Engineer: How does a small protein grip an exposed strand, whose backbone needs hydrogen-bond partners, while also covering the hydrophobic side chains beside it? The target is the energy transducer TonB from Xanthomonadales.

Its sequence is MKRLVIPICMLAATNAAAAINPNILAVQPDQLTHYWVMTNTSLNVDVPNSGVNLSKPTCSAVTYMIGSDGVPRDIVVRRTIPAGDLTTVAASAVKDMRYVAGAENAAHQPVFTYLVIPFNLPADPAERKAITDACVLKDFPQGYR

The starting minibinder, 63 residues long, is VSFDYDYEITPEIEDGDPDPPRVLKTTKEEYYDDDGRPSTRVTFEFSRPITPRFFQNIEFRRR

Analyst: Every structure and change in binding here is a computational prediction, not an observation. Initially, the binder's third strand pairs with TonB between target residues Thr41 and Asn49, while its fourth strand meets target Pro118 to Leu121. Each mutant is made from, and compared with, the incumbent, the best design so far.

Engineer: What does Ile50Phe + Pro52Lys do?

Analyst: It ranks about the same, so the starting design stays. In this binder loop, Phe50 still rests against target Met38 but loses isoleucine's contacts with target Asn40, and Lys52 gives up proline's packing on Met38.

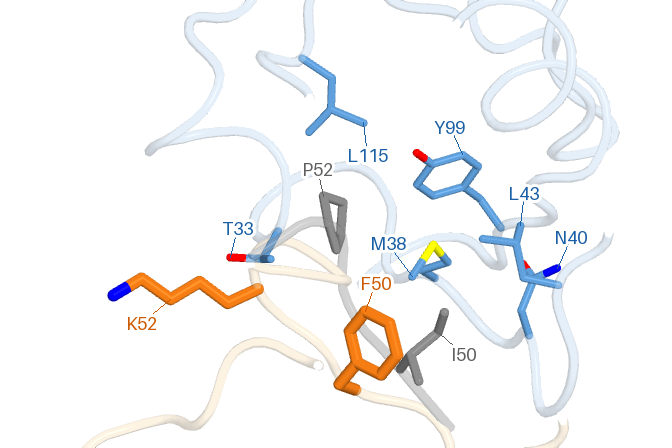
Ile50Phe + Pro52Lys near target Met38 and Asn40, with old side chains gray, new ones orange and target residues blue. Throughout, dashed lines are the polar contacts of just the one model drawn; the text goes by what most predictions agree on, which may be fewer bonds.

Engineer: And Ser39Tyr + Phe46His + Pro49Trp?

Analyst: That ranks worse. On the third strand, His46 keeps the backbone bond to target Thr41 but loses phenylalanine's packing across target Thr41, Ser42 and Leu43. Tyr39 and Trp49 add contacts, while binder Arg37 loses its salt bridge to target Asp85. Reduced hydrophobic cover is one plausible cause.

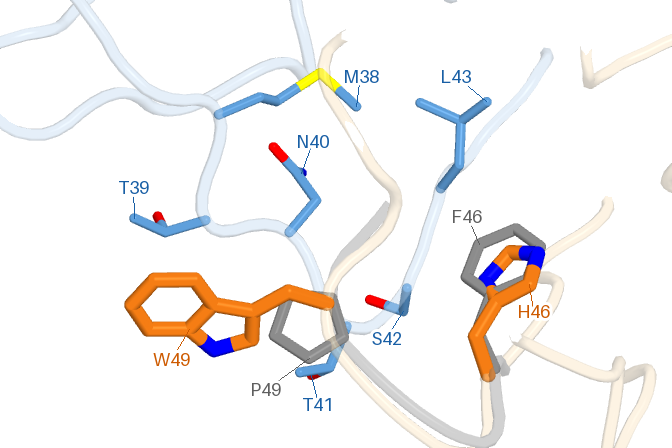
Phe46His and Pro49Trp beside target Thr39, Thr41 and Leu43.

Engineer: How about Pro11Ala + Glu59Lys + Phe60Arg?

Analyst: It is predicted to be tolerated, without gain. Phe60, on the fourth strand, lies against target Val47, Leu86 and Phe119. Arginine instead meets target Leu54 and hydrogen-bonds to the backbone of target Asn49, which may compensate.

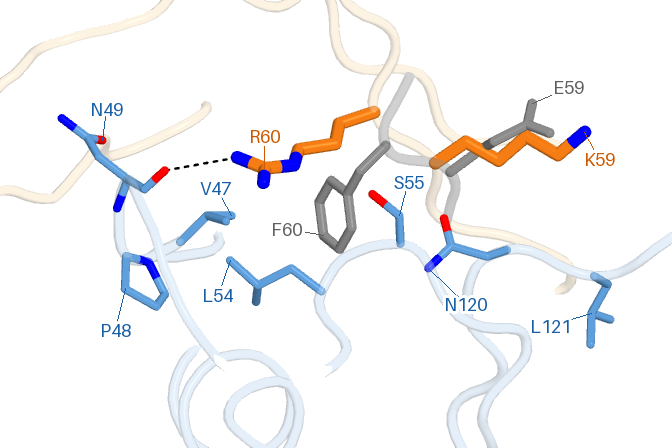
Phe60Arg and Glu59Lys with target Val47, Asn49, Leu54 and Asn120.

Engineer: What happens with Tyr5Asp + Gln56Phe + Asn57Pro?

Analyst: It comes out level. Phe56 trades a backbone bond to target Arg128 for one to target Val116 and covers target Leu43, Met97 and Ile117. However, binder Phe55 leaves Leu43 and Met97, and Pro57 loses asparagine's hold on target Asn120 and Leu121. Gains and losses may cancel.

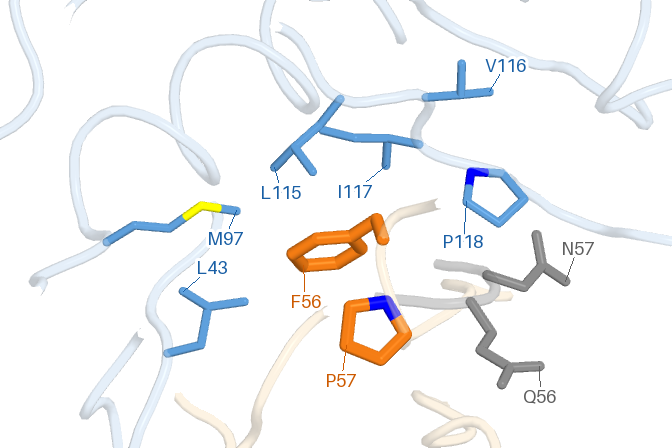
Gln56Phe and Asn57Pro near target Leu43, Met97 and Ile117, with the old binder overlaid on the new pose.

Engineer: Where does Tyr5Thr + Arg41His land?

Analyst: About even with the incumbent. His41, on the third strand, replaces arginine's salt bridge to target Asp46 with a hydrogen bond, so that charge pair appears dispensable.

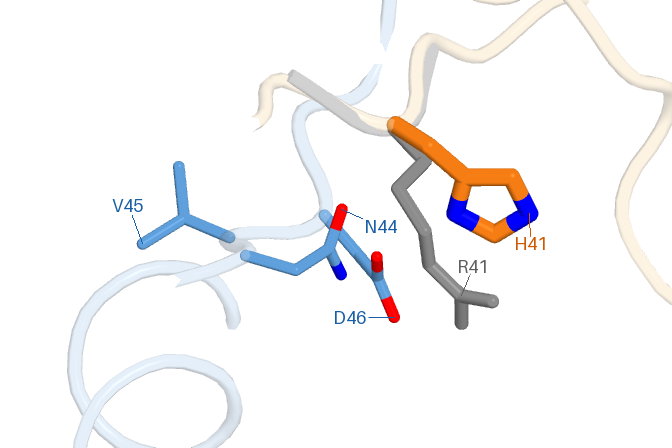
Arg41His opposite target Asn44 and Asp46.

Engineer: And Ser39His + Asn57Pro + Phe60Lys?

Analyst: This mutant comes out behind in the prediction. His39 gains packing on target Val47 and Pro48, but positions 57 and 60 disengage, the pose shifts, and binder Ile58 loses its backbone bond to target Pro118. A loosened fourth strand may be responsible.

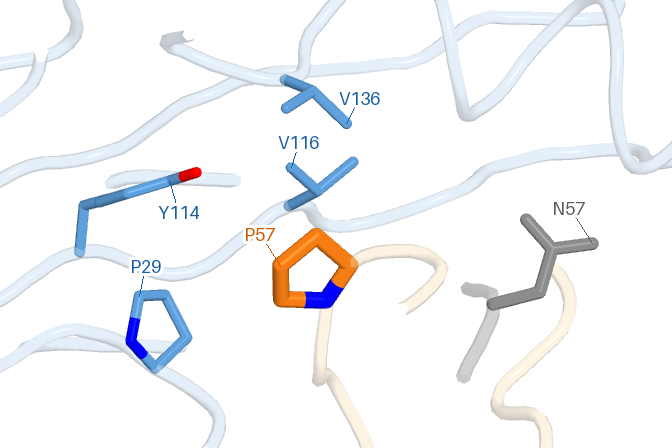
Asn57Pro with target Tyr114 and Val116, the old binder overlaid on the new pose.

Engineer: What about Thr43Tyr + Phe55Met?

Analyst: The ranking hardly moves. Methionine covers the same target residues as Phe55, namely Leu43, Met97 and Leu115, suggesting that a flexible hydrophobic chain suffices. Tyr43 exchanges threonine's hydrogen bond to target Asn44 for packing on target Ser42.

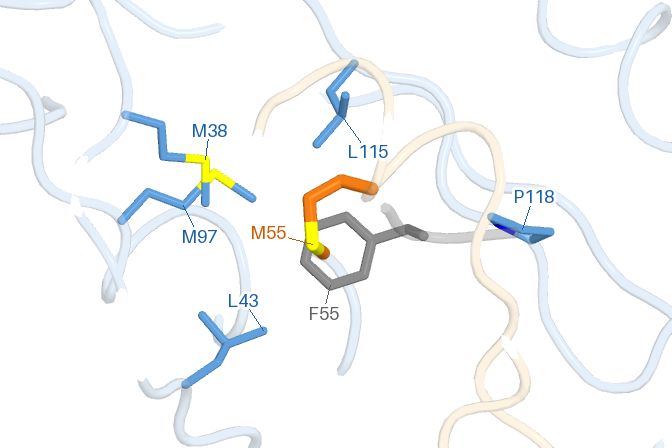
Phe55Met among target Leu43, Met97 and Leu115.

Engineer: How does Glu30Gly + Pro38Gln + Thr43Val fare?

Analyst: It is predicted to be neutral. Gln38 preserves proline's backbone bond and packing with target Asn49. Val43, lacking threonine's hydroxyl, simply leans against target Asn44.

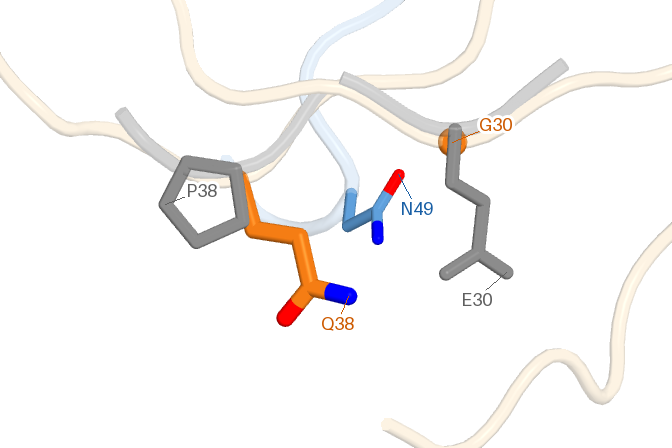
Pro38Gln and Glu30Gly near target Asn49.

Engineer: And Ser39Thr + Thr51Phe?

Analyst: It ranks alongside the starting design, which remains the incumbent. Thr39, a methyl group larger than serine, settles against target Asp46 and Val47, while Phe51 in the loop only grazes TonB.

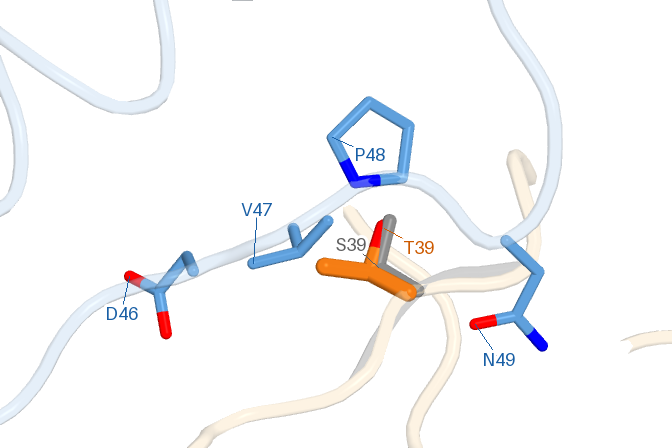
Ser39Thr beside target Asp46 and Val47.

Engineer: What comes of Phe3His + Arg41Met + Phe46Val?

Analyst: It is predicted to be damaging. The shorter Val46 still touches target Thr41 but no longer reaches target Ser42 or Leu43. Met41 also loses the salt bridge to target Asp46. Since that loss is tolerated with His41, suspicion falls on position 46, though the swap isn't isolated.

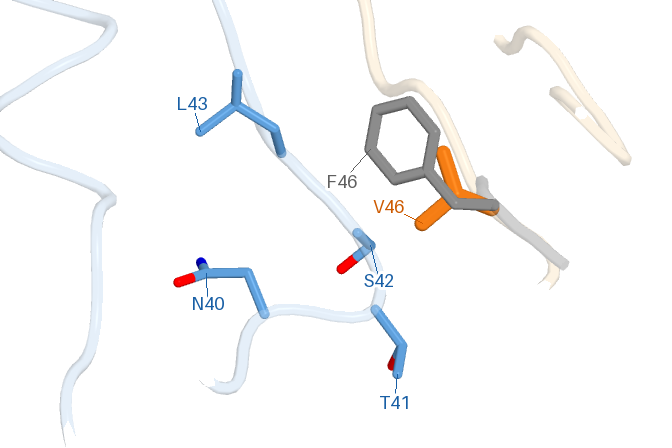
Phe46Val beside target Thr41, Ser42 and Leu43.

Engineer: What about Pro11Met + Pro18Glu + Gln56Phe?

Analyst: It ranks better and becomes the incumbent, carrying all three swaps forward. The pose shifts. Where Gln56 offers a backbone bond to target Arg128, Phe56 nestles among target Val45, Ala93, Ile117 and Phe119 and pairs its backbone with target Pro118 and Asn120. Met11 newly reaches target Leu43, while Glu18 makes no lasting contact. Burying the ring plausibly helps, but Gln56Phe sits elsewhere and brings no net gain alongside Tyr5Asp + Asn57Pro, so context seems to matter.

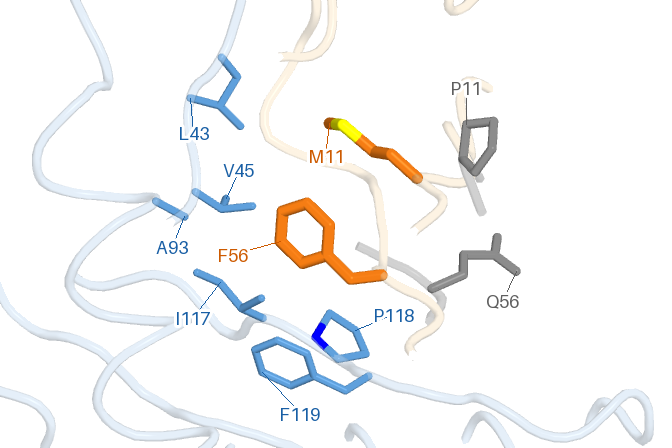
Gln56Phe and Pro11Met with target Leu43, Val45, Ile117 and Phe119, the old binder overlaid on the new pose.

Engineer: How does Tyr31Ala + Phe44Asp compare?

Analyst: It ranks far worse. Ala31 loses only a glancing touch on target Asp46, and Asp44 keeps the backbone bond to target Leu43, so their direct contacts don't explain the drop. A charge beside target Leu43 and Val45 may be costly, or removing two aromatic rings may undermine the binder's own sheet.

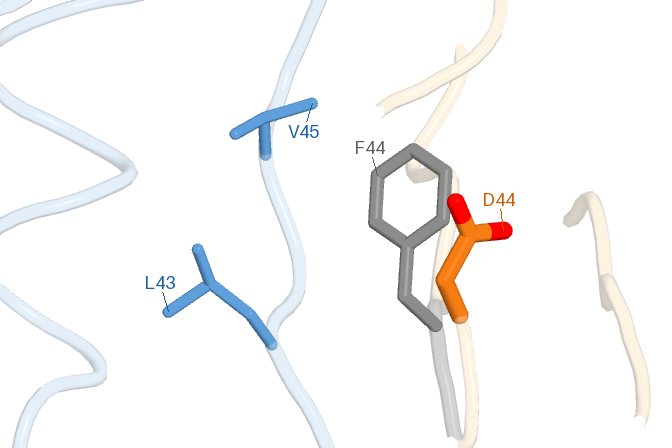
Phe44Asp next to target Leu43 and Val45.

Engineer: And Ser2Gln + Pro49His?

Analyst: It comes out about even and isn't kept. In the loop, His49 retains proline's contact with target Thr39 but not with target Thr41. Binder position 2 scarcely engages TonB either way.

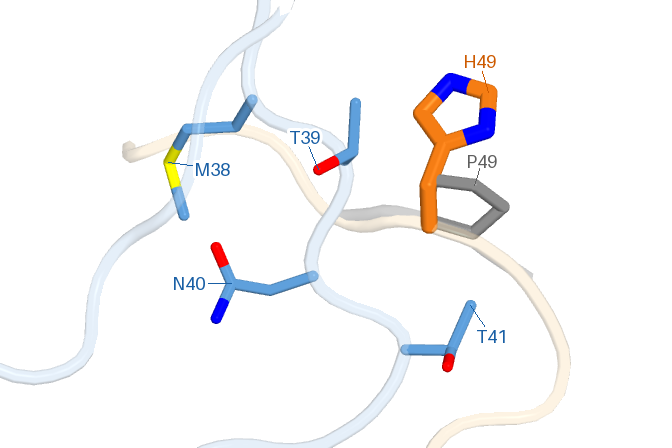
Pro49His near target Thr39 and Thr41.

Engineer: What does Phe3Asn + Phe46Gly do?

Analyst: It falls behind in the prediction. Binder position 3 stays peripheral, while Gly46 keeps the backbone bond but loses all packing on target Thr41, Ser42 and Leu43. As with histidine and valine, backbone pairing alone seems insufficient here.

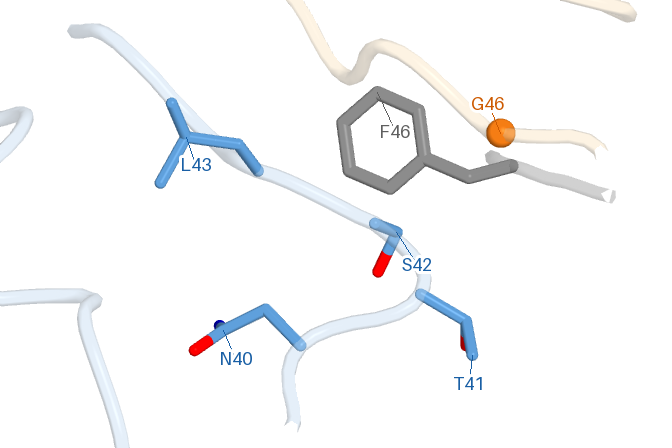
Phe46Gly opposite target Thr41, Ser42 and Leu43.

Engineer: Where does Tyr5Ser + Phe60Lys land?

Analyst: It comes out ahead in the prediction, and both swaps join the incumbent. Ser5 touches target Asn49, where tyrosine has no lasting contact, and binder Asp6 gains a backbone bond to that asparagine. Binder Arg37 regains its salt bridge to target Asp85, although binder Tyr7 leaves target Val47 and Pro48. Lys60 gives up phenylalanine's packing on target Leu54 and Ser55. The small serine may let its loop approach TonB. Lysine's contribution is unclear, since it also appears in a mutant that ranks worse.

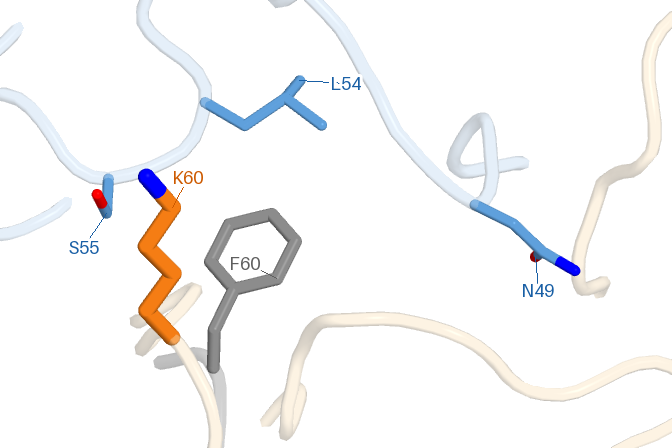
Phe60Lys near target Asn49, Leu54 and Ser55.

Engineer: And Ser5Tyr + Met11Pro + Phe56Leu?

Analyst: That ranks worse, so the incumbent stands. Leu56 keeps the backbone bonds and touches target Phe119, but misses target Val45, Ala93 and Ile117. With Tyr5 restored, binder positions 5 and 6 let go of target Asn49. Position 11 only brushes target Leu43 either way, so the other two swaps are likelier causes.

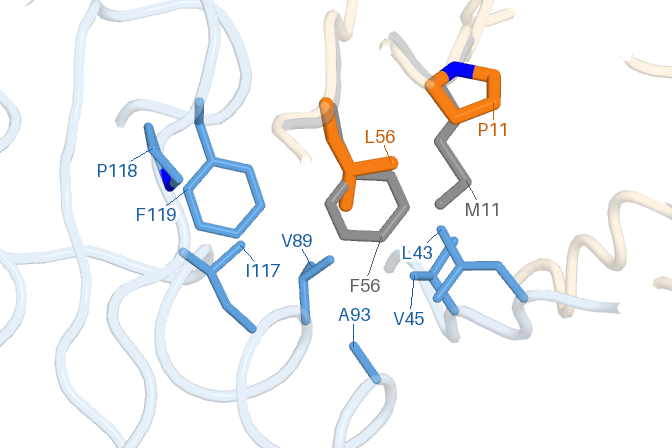
Phe56Leu and Met11Pro with target Leu43, Val45, Ala93 and Phe119.

Engineer: Which design is best overall?

Analyst: The one carrying Tyr5Ser + Pro11Met + Pro18Glu + Gln56Phe + Phe60Lys. It ranks far better than the start, and its interface is predicted with confidence.

Its sequence is VSFDSDYEITMEIEDGDEDPPRVLKTTKEEYYDDDGRPSTRVTFEFSRPITPRFFFNIEKRRR

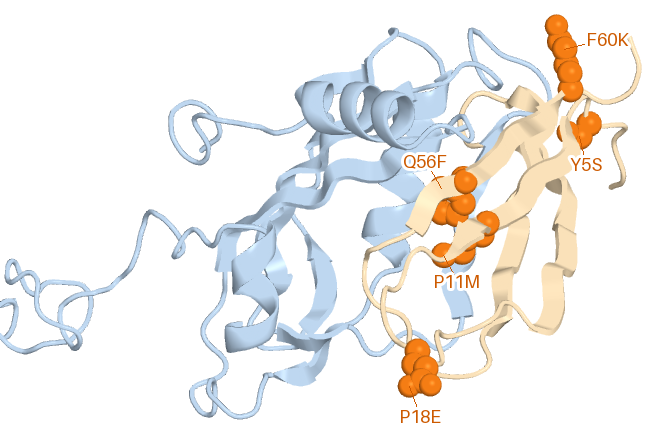
The final complex, with TonB pale blue, the binder pale orange and side chains that differ from the start as orange spheres.

Engineer: So what does this target want from a binder?

Analyst: The predictions favor backbone pairing reinforced by hydrophobic cover. Binder positions 38 to 46 run along TonB's exposed strand, with Phe46 lying over target Thr41 to Leu43. Position 56 pairs with target Pro118 and Asn120 and seems best served by an aromatic ring reaching target Val45, Ala93, Ile117 and Phe119. A small residue at binder position 5 goes with an added backbone bond to target Asn49.

There is more apparent freedom at binder positions 38, 41, 43 and 55, at least in the starting pose. The predictions argue against a smaller or more polar residue at 46, and most strongly against putting a charge at 44 while removing the ring at 31. Because every mutant combines swaps, each of these preferences remains an inference.